Biochemist: The site mixes acidic and basic side chains with small nonpolar ones, across helices and a loop. How does a nanobody cover the greasy patches without stranding a charge? The target is the protein component of ribonuclease P from Bacillota.

Target sequence: MLAKRYRLTKRGSFAYVYKKGETARGKHFTLVFVRGKDAPRIGVSVGNKVGHAVVRNKLKRRIRAVIGSKIRAIKPCQAIVAAKKDAAGLTFAEVESEICSLIAKSNLAIDEKKD

Starting nanobody: QVQLQESGGGLVQPGGSLRLSCAASGSKFKVLFMGWYRQAPGKQRELVAAITSYGTTDYADSVKGRFTISRDNAKNTVYLQMNSLKPEDTAVYYCTAFIRRRGRFYWGQGTQVTVSS

Folding the sequences together gives this model.
């Protein structure tokens, strides 16, 4: 589950991120993002090519659950996780791994010092 | 306690090769993602190569065709074979891993790679 305070809302924020954002591409997802100063705000985009409404909504919930479990590891940003047409066939673990890879590729992973 | 231990850095001439290794201790934990970052002085840390637990790899454009990432899931160890090294590859190389149980990324101390004539 992704708490409301971490969700990207529709006040043109999707359009802004798509227009100004950097892009990290994966096999089944694309992350489009703009660095920010506030806590991360993450949107999810699952287009009609992925499947029917039930399939799309299930995938959206899964993506939000994955992001929610990792929100404390993400640097301030506005970002969109956009699913590709084959993403609905992935297991939860596969979605999780690919989203982690995109966060790292985007240089949005928080660097925690051990010392 | 999760710890990442890098090894294999050093000084090499242009065109040479190095192989980096990184083991993640704390063997109870599922490691979903392992990767290598590098940071040159005055620059931002950049992802060089990454590999998922399912074997999917990704590379920075600047190293494609020269670097190869691999992992041994049983040992939670990731390797970076670096061939055809160039002076611009000079940096501190950091291992990173995402541990599912902890919900966060872990970083190693770094190993210096220097490519100089």
């Amino acid at each position: 589950m992704l708490a409301k305070r971490y969700r990207l809302t529709k006040r043109g924020s999707f359009a802004y991120v798509y227009k100004k954002g950097e892009t990290a591409r994966g096999k089944h997802f694309t992350l489009v993002f703009v660095r920010g100063k506030d806590a991360p705000r993450i949107g999810v985009s699952v287009g009609n090519k992925v499947g029917h409404a039930v399939v799309r909504n299930k995938l959206k919930r899964r993506i939000r659950a994955v992001i929610g479990s990792k929100i404390r590891a993400i640097k301030p940003c506005q970002a969109i996780v956009a699913a590709k047409k084959d993403a609905a066939g992935l297991t939860f673990a596969e979605v999780e791994s690919e989203i982690c890879s995109l966060i790292a590729k985007s240089n949005l992973a928080i660097d925690e010092k051990k010392d | 306690q999760v710890q990442l231990q890098e090894s294999g850095g050093g000084l090499v001439q242009p065109g040479g090769s190095l192989r980096l290794s990184c083991a993640a201790s704390g063997s109870k934990f599922k490691v979903l993602f392992m990767g290598w970052y590098r940071q040159a002085p005055g620059k931002q840390r950049e992802l060089v190569a990454a590999i998922t637990s399912y074997g999917t790899t990704d590379y920075a454009d600047s190293v494609k065709g020269r670097f190869t990432i691999s992992r041994d899931n049983a040992k939670n160890t990731v390797y970076l074979q670096m061939n055809s090294l160039k002076p611009e590859d000079t940096a501190v190389y950091y291992c990173t891993a995402f541990i599912r149980r902890r919900g966060r990324f872990y970083w190693g101390q770094g190993t210096q790679v220097t490519v100089s004539s």

Structural biologist: Every structure and outcome here is predicted, and none is measured. Numbering is sequential along each chain, without an antibody scheme. Each candidate is compared with the parent sequence, the best design so far.

Biochemist: Is p.Gly103Ile, in the binder's CDR3, predicted to be the better binder?

Structural biologist: No, predicted worse. Gly103 only grazes target Ser69, Lys70 and Ala73, and the candidate has no reliable placement. A branched side chain may crowd that helix or restrict the loop's backbone.

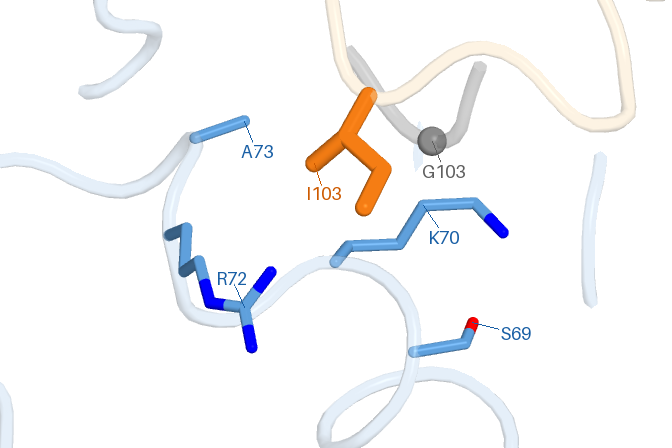
The p.Gly103Ile swap near target Ser69, Lys70 and Ala73, with the old side chain gray, the new one orange and target residues blue. Here and below, any dashes link polar atoms that lie close in one sampled model; some don't hold up in repeat predictions, and the text doesn't count them.

Biochemist: Suppose someone swaps in p.Thr52Tyr/p.Arg104Tyr, in CDR2 and CDR3. Is that an upgrade?

Structural biologist: No, a predicted downgrade. Thr52 rests on target Ser97, and Arg104 forms a salt bridge with target Glu112. Tyrosine cannot supply that charge, but the docking becomes uncertain and neither swap can be blamed separately.

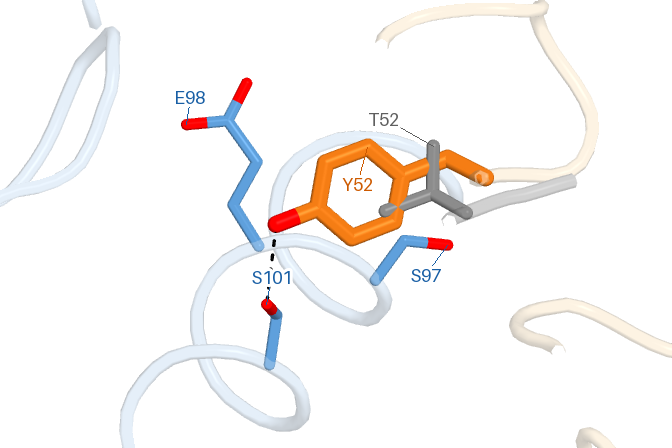
The p.Thr52Tyr swap near target Ser97, Glu98 and Ser101.

Biochemist: How does p.Thr56Leu, in CDR2, look for binding?

Structural biologist: Unremarkable, with predicted binding about unchanged. Thr56 has no lasting contact, while leucine reaches target Lys27 and Glu98. Touching charged side chains at the rim may bury too little nonpolar surface to matter.

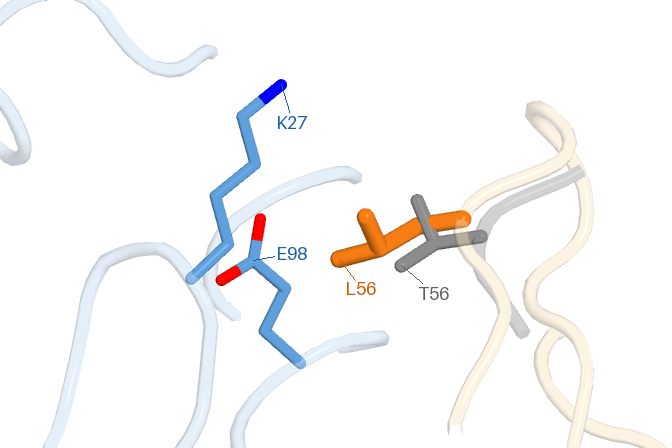
The p.Thr56Leu swap near target Lys27 and Glu98.

Biochemist: Better, worse or a tie for p.Ser53Asp/p.Arg100Gln, in CDR2 and CDR3?

Structural biologist: Worse, by prediction. Ser53 just brushes target Ser97, whereas Arg100 packs against target Glu96 and pairs with its charge. No dependable arrangement emerges. Removing a cation and adding an acid near this acidic stretch could both hurt.

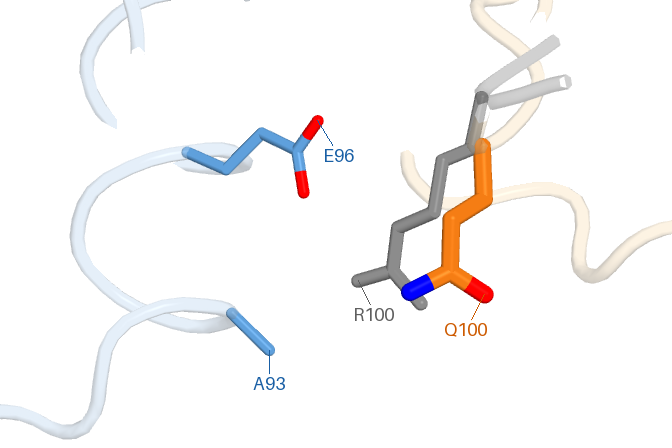
The p.Arg100Gln swap near target Ala93 and Glu96.

Biochemist: Is the target bound less tightly after p.Phe98Leu/p.Gly103Arg, both in CDR3?

Structural biologist: Yes, much less tightly in the prediction. Phe98 lies against target Lys70 and Cys100, and Gly103 skims the helix carrying Lys70. The candidate cannot be placed with confidence. Losing the ring could matter, as could putting arginine near that lysine.

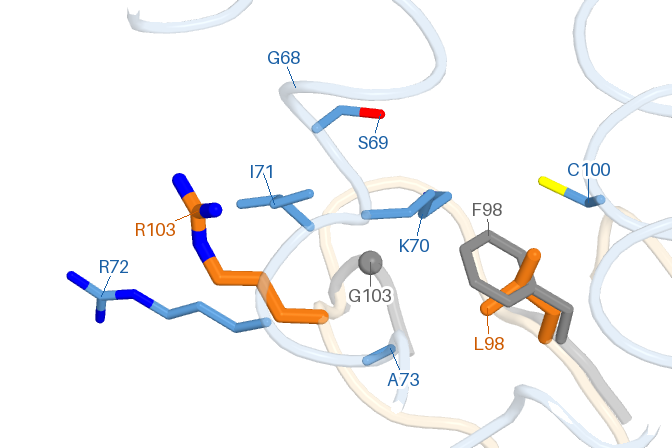
The p.Phe98Leu/p.Gly103Arg swaps near target Ser69, Lys70, Ala73 and Cys100.

Biochemist: Were the binder to carry p.Arg104Leu, how would it fare?

Structural biologist: Likely far worse than the parent sequence. Leucine cannot keep the salt bridge to target Glu112, and no convincing complex forms. This swap comes alone, so the arginine itself matters, probably through its charge and reach.

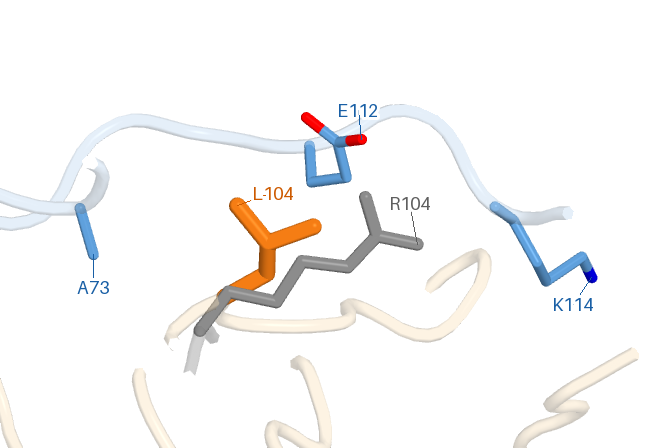
The p.Arg104Leu swap near target Ala73, Glu112 and Lys114.

Biochemist: Is p.Thr57Ile, in CDR2, predicted to bind better?

Structural biologist: No, predicted comparable. Neither threonine nor isoleucine keeps in touch with the target, so the extra hydrophobicity apparently has nothing to work on.

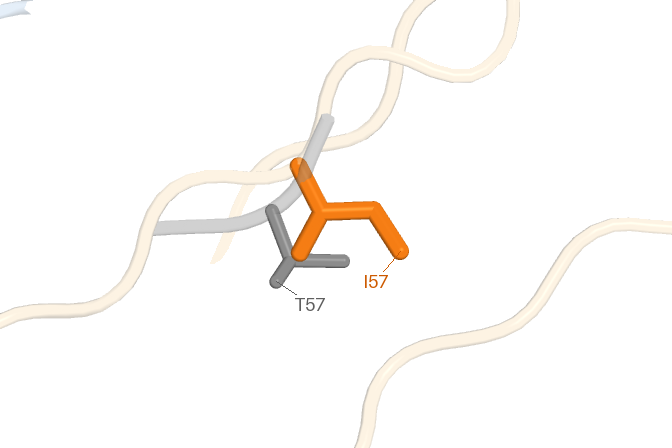
The p.Thr57Ile swap, with no target residue close enough to draw.

Biochemist: Would p.Leu32Gly/p.Arg104Phe, in CDR1 and CDR3, be an upgrade?

Structural biologist: No, a large predicted downgrade, with no trustworthy pose. Glycine removes the side chain that leans on target Glu96, and phenylalanine cannot ion-pair with target Glu112. Losing Arg104 may suffice, so this says little about Leu32.

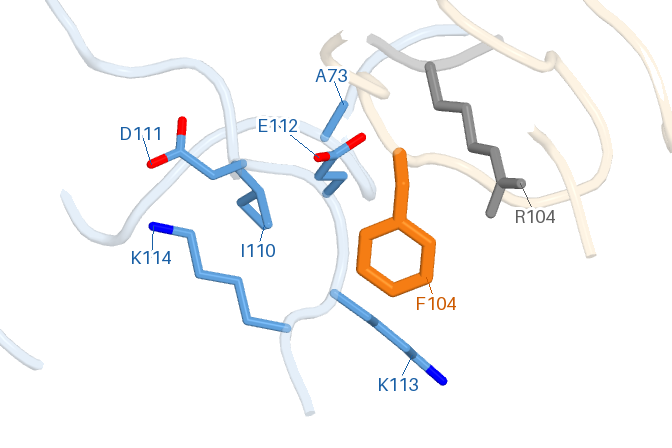
The p.Arg104Phe swap near target Ala73, Asp111, Glu112 and Lys114.

Biochemist: How does p.Tyr106Phe, in CDR3, look?

Structural biologist: Predicted binding stays about level. Neither ring engages the target steadily, so the hydroxyl seems dispensable. The parent sequence is still the starting nanobody.

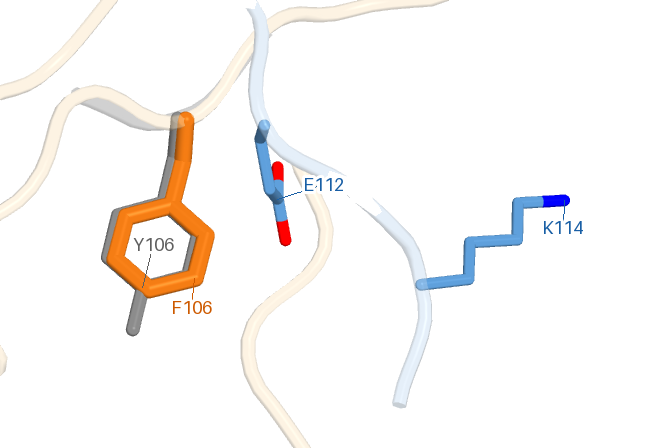
The p.Tyr106Phe swap near target Glu112 and Lys114.

Biochemist: How would you tag p.Tyr54Leu/p.Arg101Glu, in CDR2 and CDR3: better, worse or tie?

Structural biologist: Far better, as predicted, and it becomes the parent sequence. Tyr54 covers target Ala93, Glu94 and Ser97; leucine keeps only Ala93 and Glu94. Binder position 101 has no persistent contact with either charge. Leucine may fit the helix more neatly, or glutamate may temper an arginine-rich loop facing a basic protein. The contacts do not explain the gain, and neither swap is isolated.

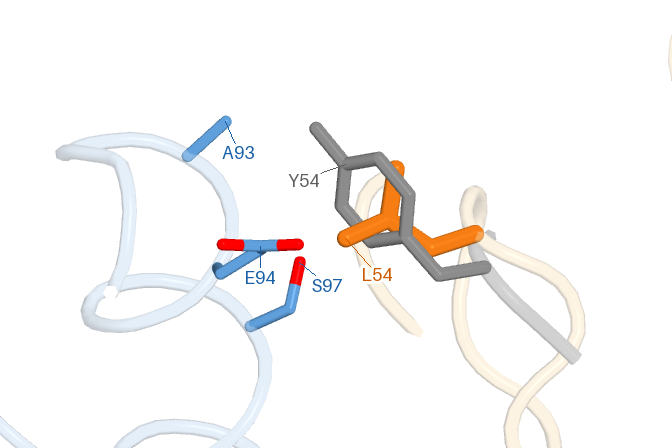
The p.Tyr54Leu swap near target Ala93, Glu94 and Ser97.

Biochemist: Does p.Phe98Tyr, in CDR3, loosen the hold on the target?

Structural biologist: No, the predicted hold is tighter, and the swap is carried forward. Both rings pack against target Lys70 and Cys100. A hydroxyl may suit the polar surroundings of the lysine, though no new hydrogen bond appears to account for the improvement.

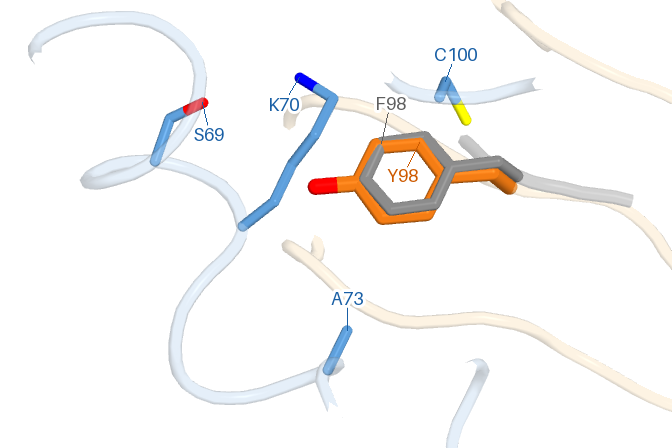
The p.Phe98Tyr swap near target Lys70 and Cys100.

Biochemist: How would a binder carrying p.Leu32Ile/p.Tyr98Leu, in CDR1 and CDR3, fare?

Structural biologist: Likely far worse than the parent sequence. Leu32 now touches target Glu96 and Cys100, but isoleucine keeps only Glu96. Leu98 retains the tyrosine's partners. Binder Phe33 and Phe105 also leave Cys100, although Phe105 picks up target Ala104. Packing around the cysteine seems to loosen, and either swap could be responsible.

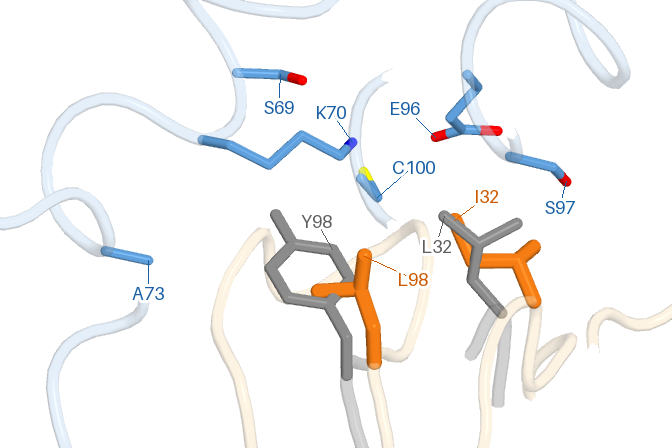
The p.Leu32Ile/p.Tyr98Leu swaps near target Lys70, Glu96 and Cys100.

Biochemist: Is p.Arg104Asp, in CDR3, predicted to be the better binder?

Structural biologist: No, predicted far worse, with no settled position on the target. An acid replaces the salt-bridge partner of target Glu112. Repulsion may contribute, but neutral leucine also fares badly, so the missing arginine is the simpler explanation.

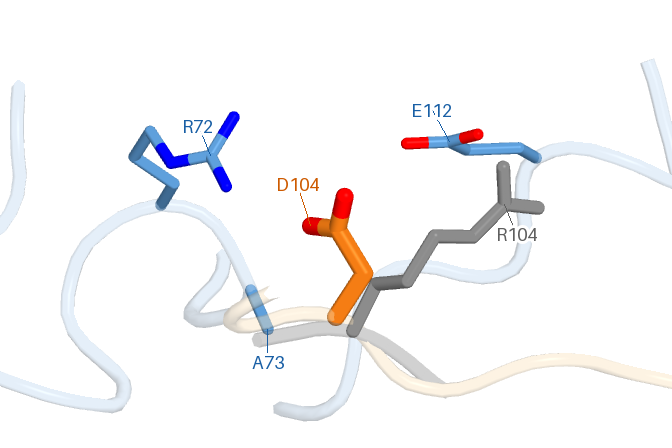
The p.Arg104Asp swap near target Arg72, Ala73 and Glu112.

Biochemist: Suppose p.Phe33Leu goes into CDR1. An upgrade?

Structural biologist: Yes, a predicted upgrade, and it joins the parent sequence. Phenylalanine covers target Cys100, Ser101 and Ala104. Leucine gives up Ala104, and binder Phe105 loses Cys100. The contacts shrink, so they offer no direct explanation; a smaller side chain may sit more comfortably against the helix.

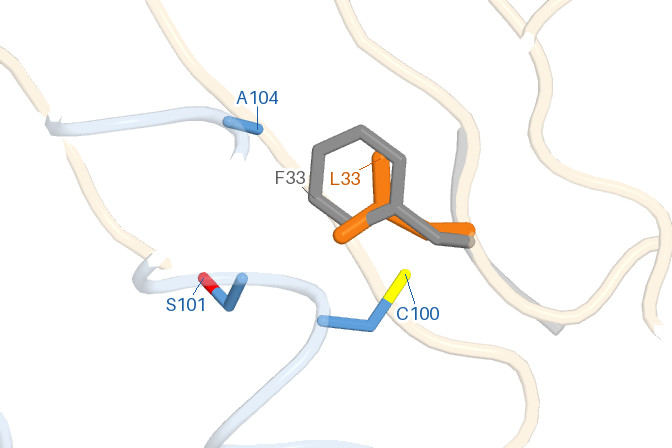
The p.Phe33Leu swap near target Cys100, Ser101 and Ala104.

Biochemist: How does p.Thr52Asn, in CDR2, look for binding?

Structural biologist: About unchanged in the prediction, so threonine stays. Asparagine keeps the packing on target Ser97 and adds hydrogen bonds to its backbone and to target Ser101. Binder Ser53 and Leu54 also engage Ser97, and binder Leu33 reaches target Ala104. However, binder Leu32, Leu47 and Leu54 lose target Cys100, Ala104 and Ala93, respectively. That lost packing, plus the cost of shedding water, may cancel the gains.

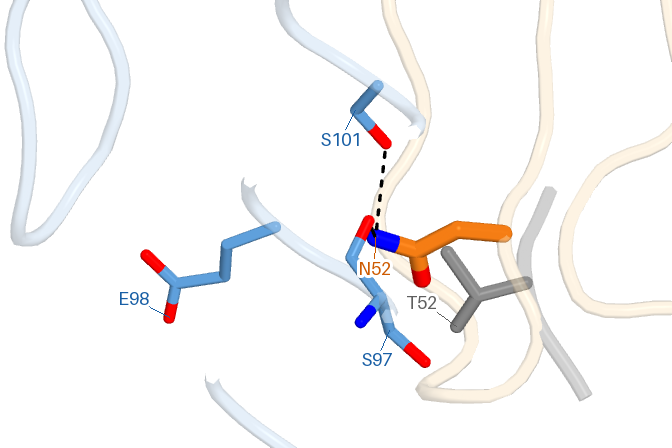
The p.Thr52Asn swap near target Ser97, Glu98 and Ser101.

Biochemist: Better, worse or tie for p.Leu33Val/p.Phe105Ile, in CDR1 and CDR3?

Structural biologist: Predicted worse. Val33 keeps target Ser101 but loses Cys100. Phe105 nestles among target Ala73, Ile103 and Ala109, whereas isoleucine touches Ala109 and Asp111 and makes backbone hydrogen bonds with target Ile110 and Glu112. The binder shifts, gaining contacts through its Tyr98, Arg100 and Tyr106. Its framework pays: Tyr37 stops packing on target Ala104, and Arg45 loses its hydrogen bond to target Asn107 and salt bridge to Asp111. The smaller side chains may seat it less well, but their effects cannot be separated.

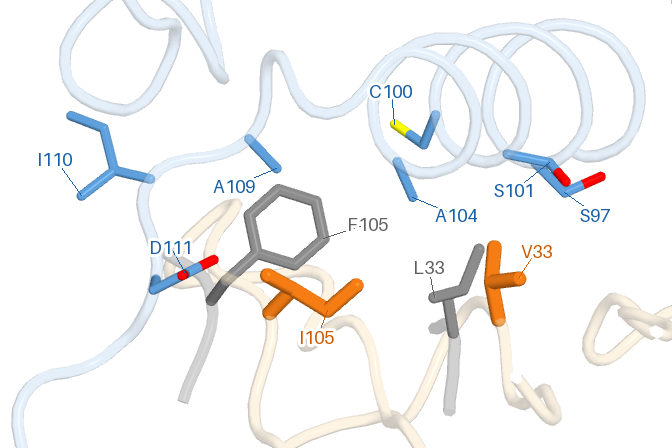
The p.Leu33Val/p.Phe105Ile swaps near target Cys100, Ser101, Ala109 and Asp111.

Biochemist: Which design comes out best overall?

Structural biologist: The one carrying p.Phe33Leu/p.Tyr54Leu/p.Phe98Tyr/p.Arg101Glu. It is predicted to bind far better than the start, with a confidently modelled interface.

Final sequence: QVQLQESGGGLVQPGGSLRLSCAASGSKFKVLLMGWYRQAPGKQRELVAAITSLGTTDYADSVKGRFTISRDNAKNTVYLQMNSLKPEDTAVYYCTAYIRERGRFYWGQGTQVTVSS

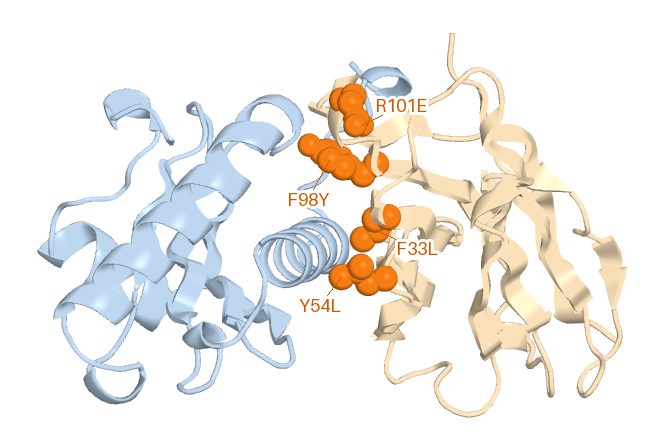
The final complex, with the target pale blue, the binder pale orange and side chains that differ from the start as orange spheres.

Biochemist: So what does this target want from a binder?

Structural biologist: The predictions favor fitted packing around target Cys100, bordered by complementary charges. On the binder, that means leucine at 32 and 33, with position 33 preferring it to phenylalanine, and an aromatic at 98, preferably tyrosine. Phe105 covers the nearby nonpolar patch, though it is never changed alone. Leu54 and Glu101 are favored as a pair.

The clearest requirement is binder Arg104 opposite target Glu112. Binder Arg100 pairs with target Glu96, with weaker evidence that it is needed. Binder Asp58, Arg45, Tyr37, Leu47 and Trp107 hold the target stretch from Ala104 to Lys113, though no candidate swaps them.

The predictions argue against neutral or acidic replacements for Arg104, bulk at 103, and combinations that shrink the ring at 98 or 105. Extra hydrophobicity at 56, 57 or 106 brings no predicted gain, and neither do the added hydrogen bonds at 52, where packing is lost in exchange.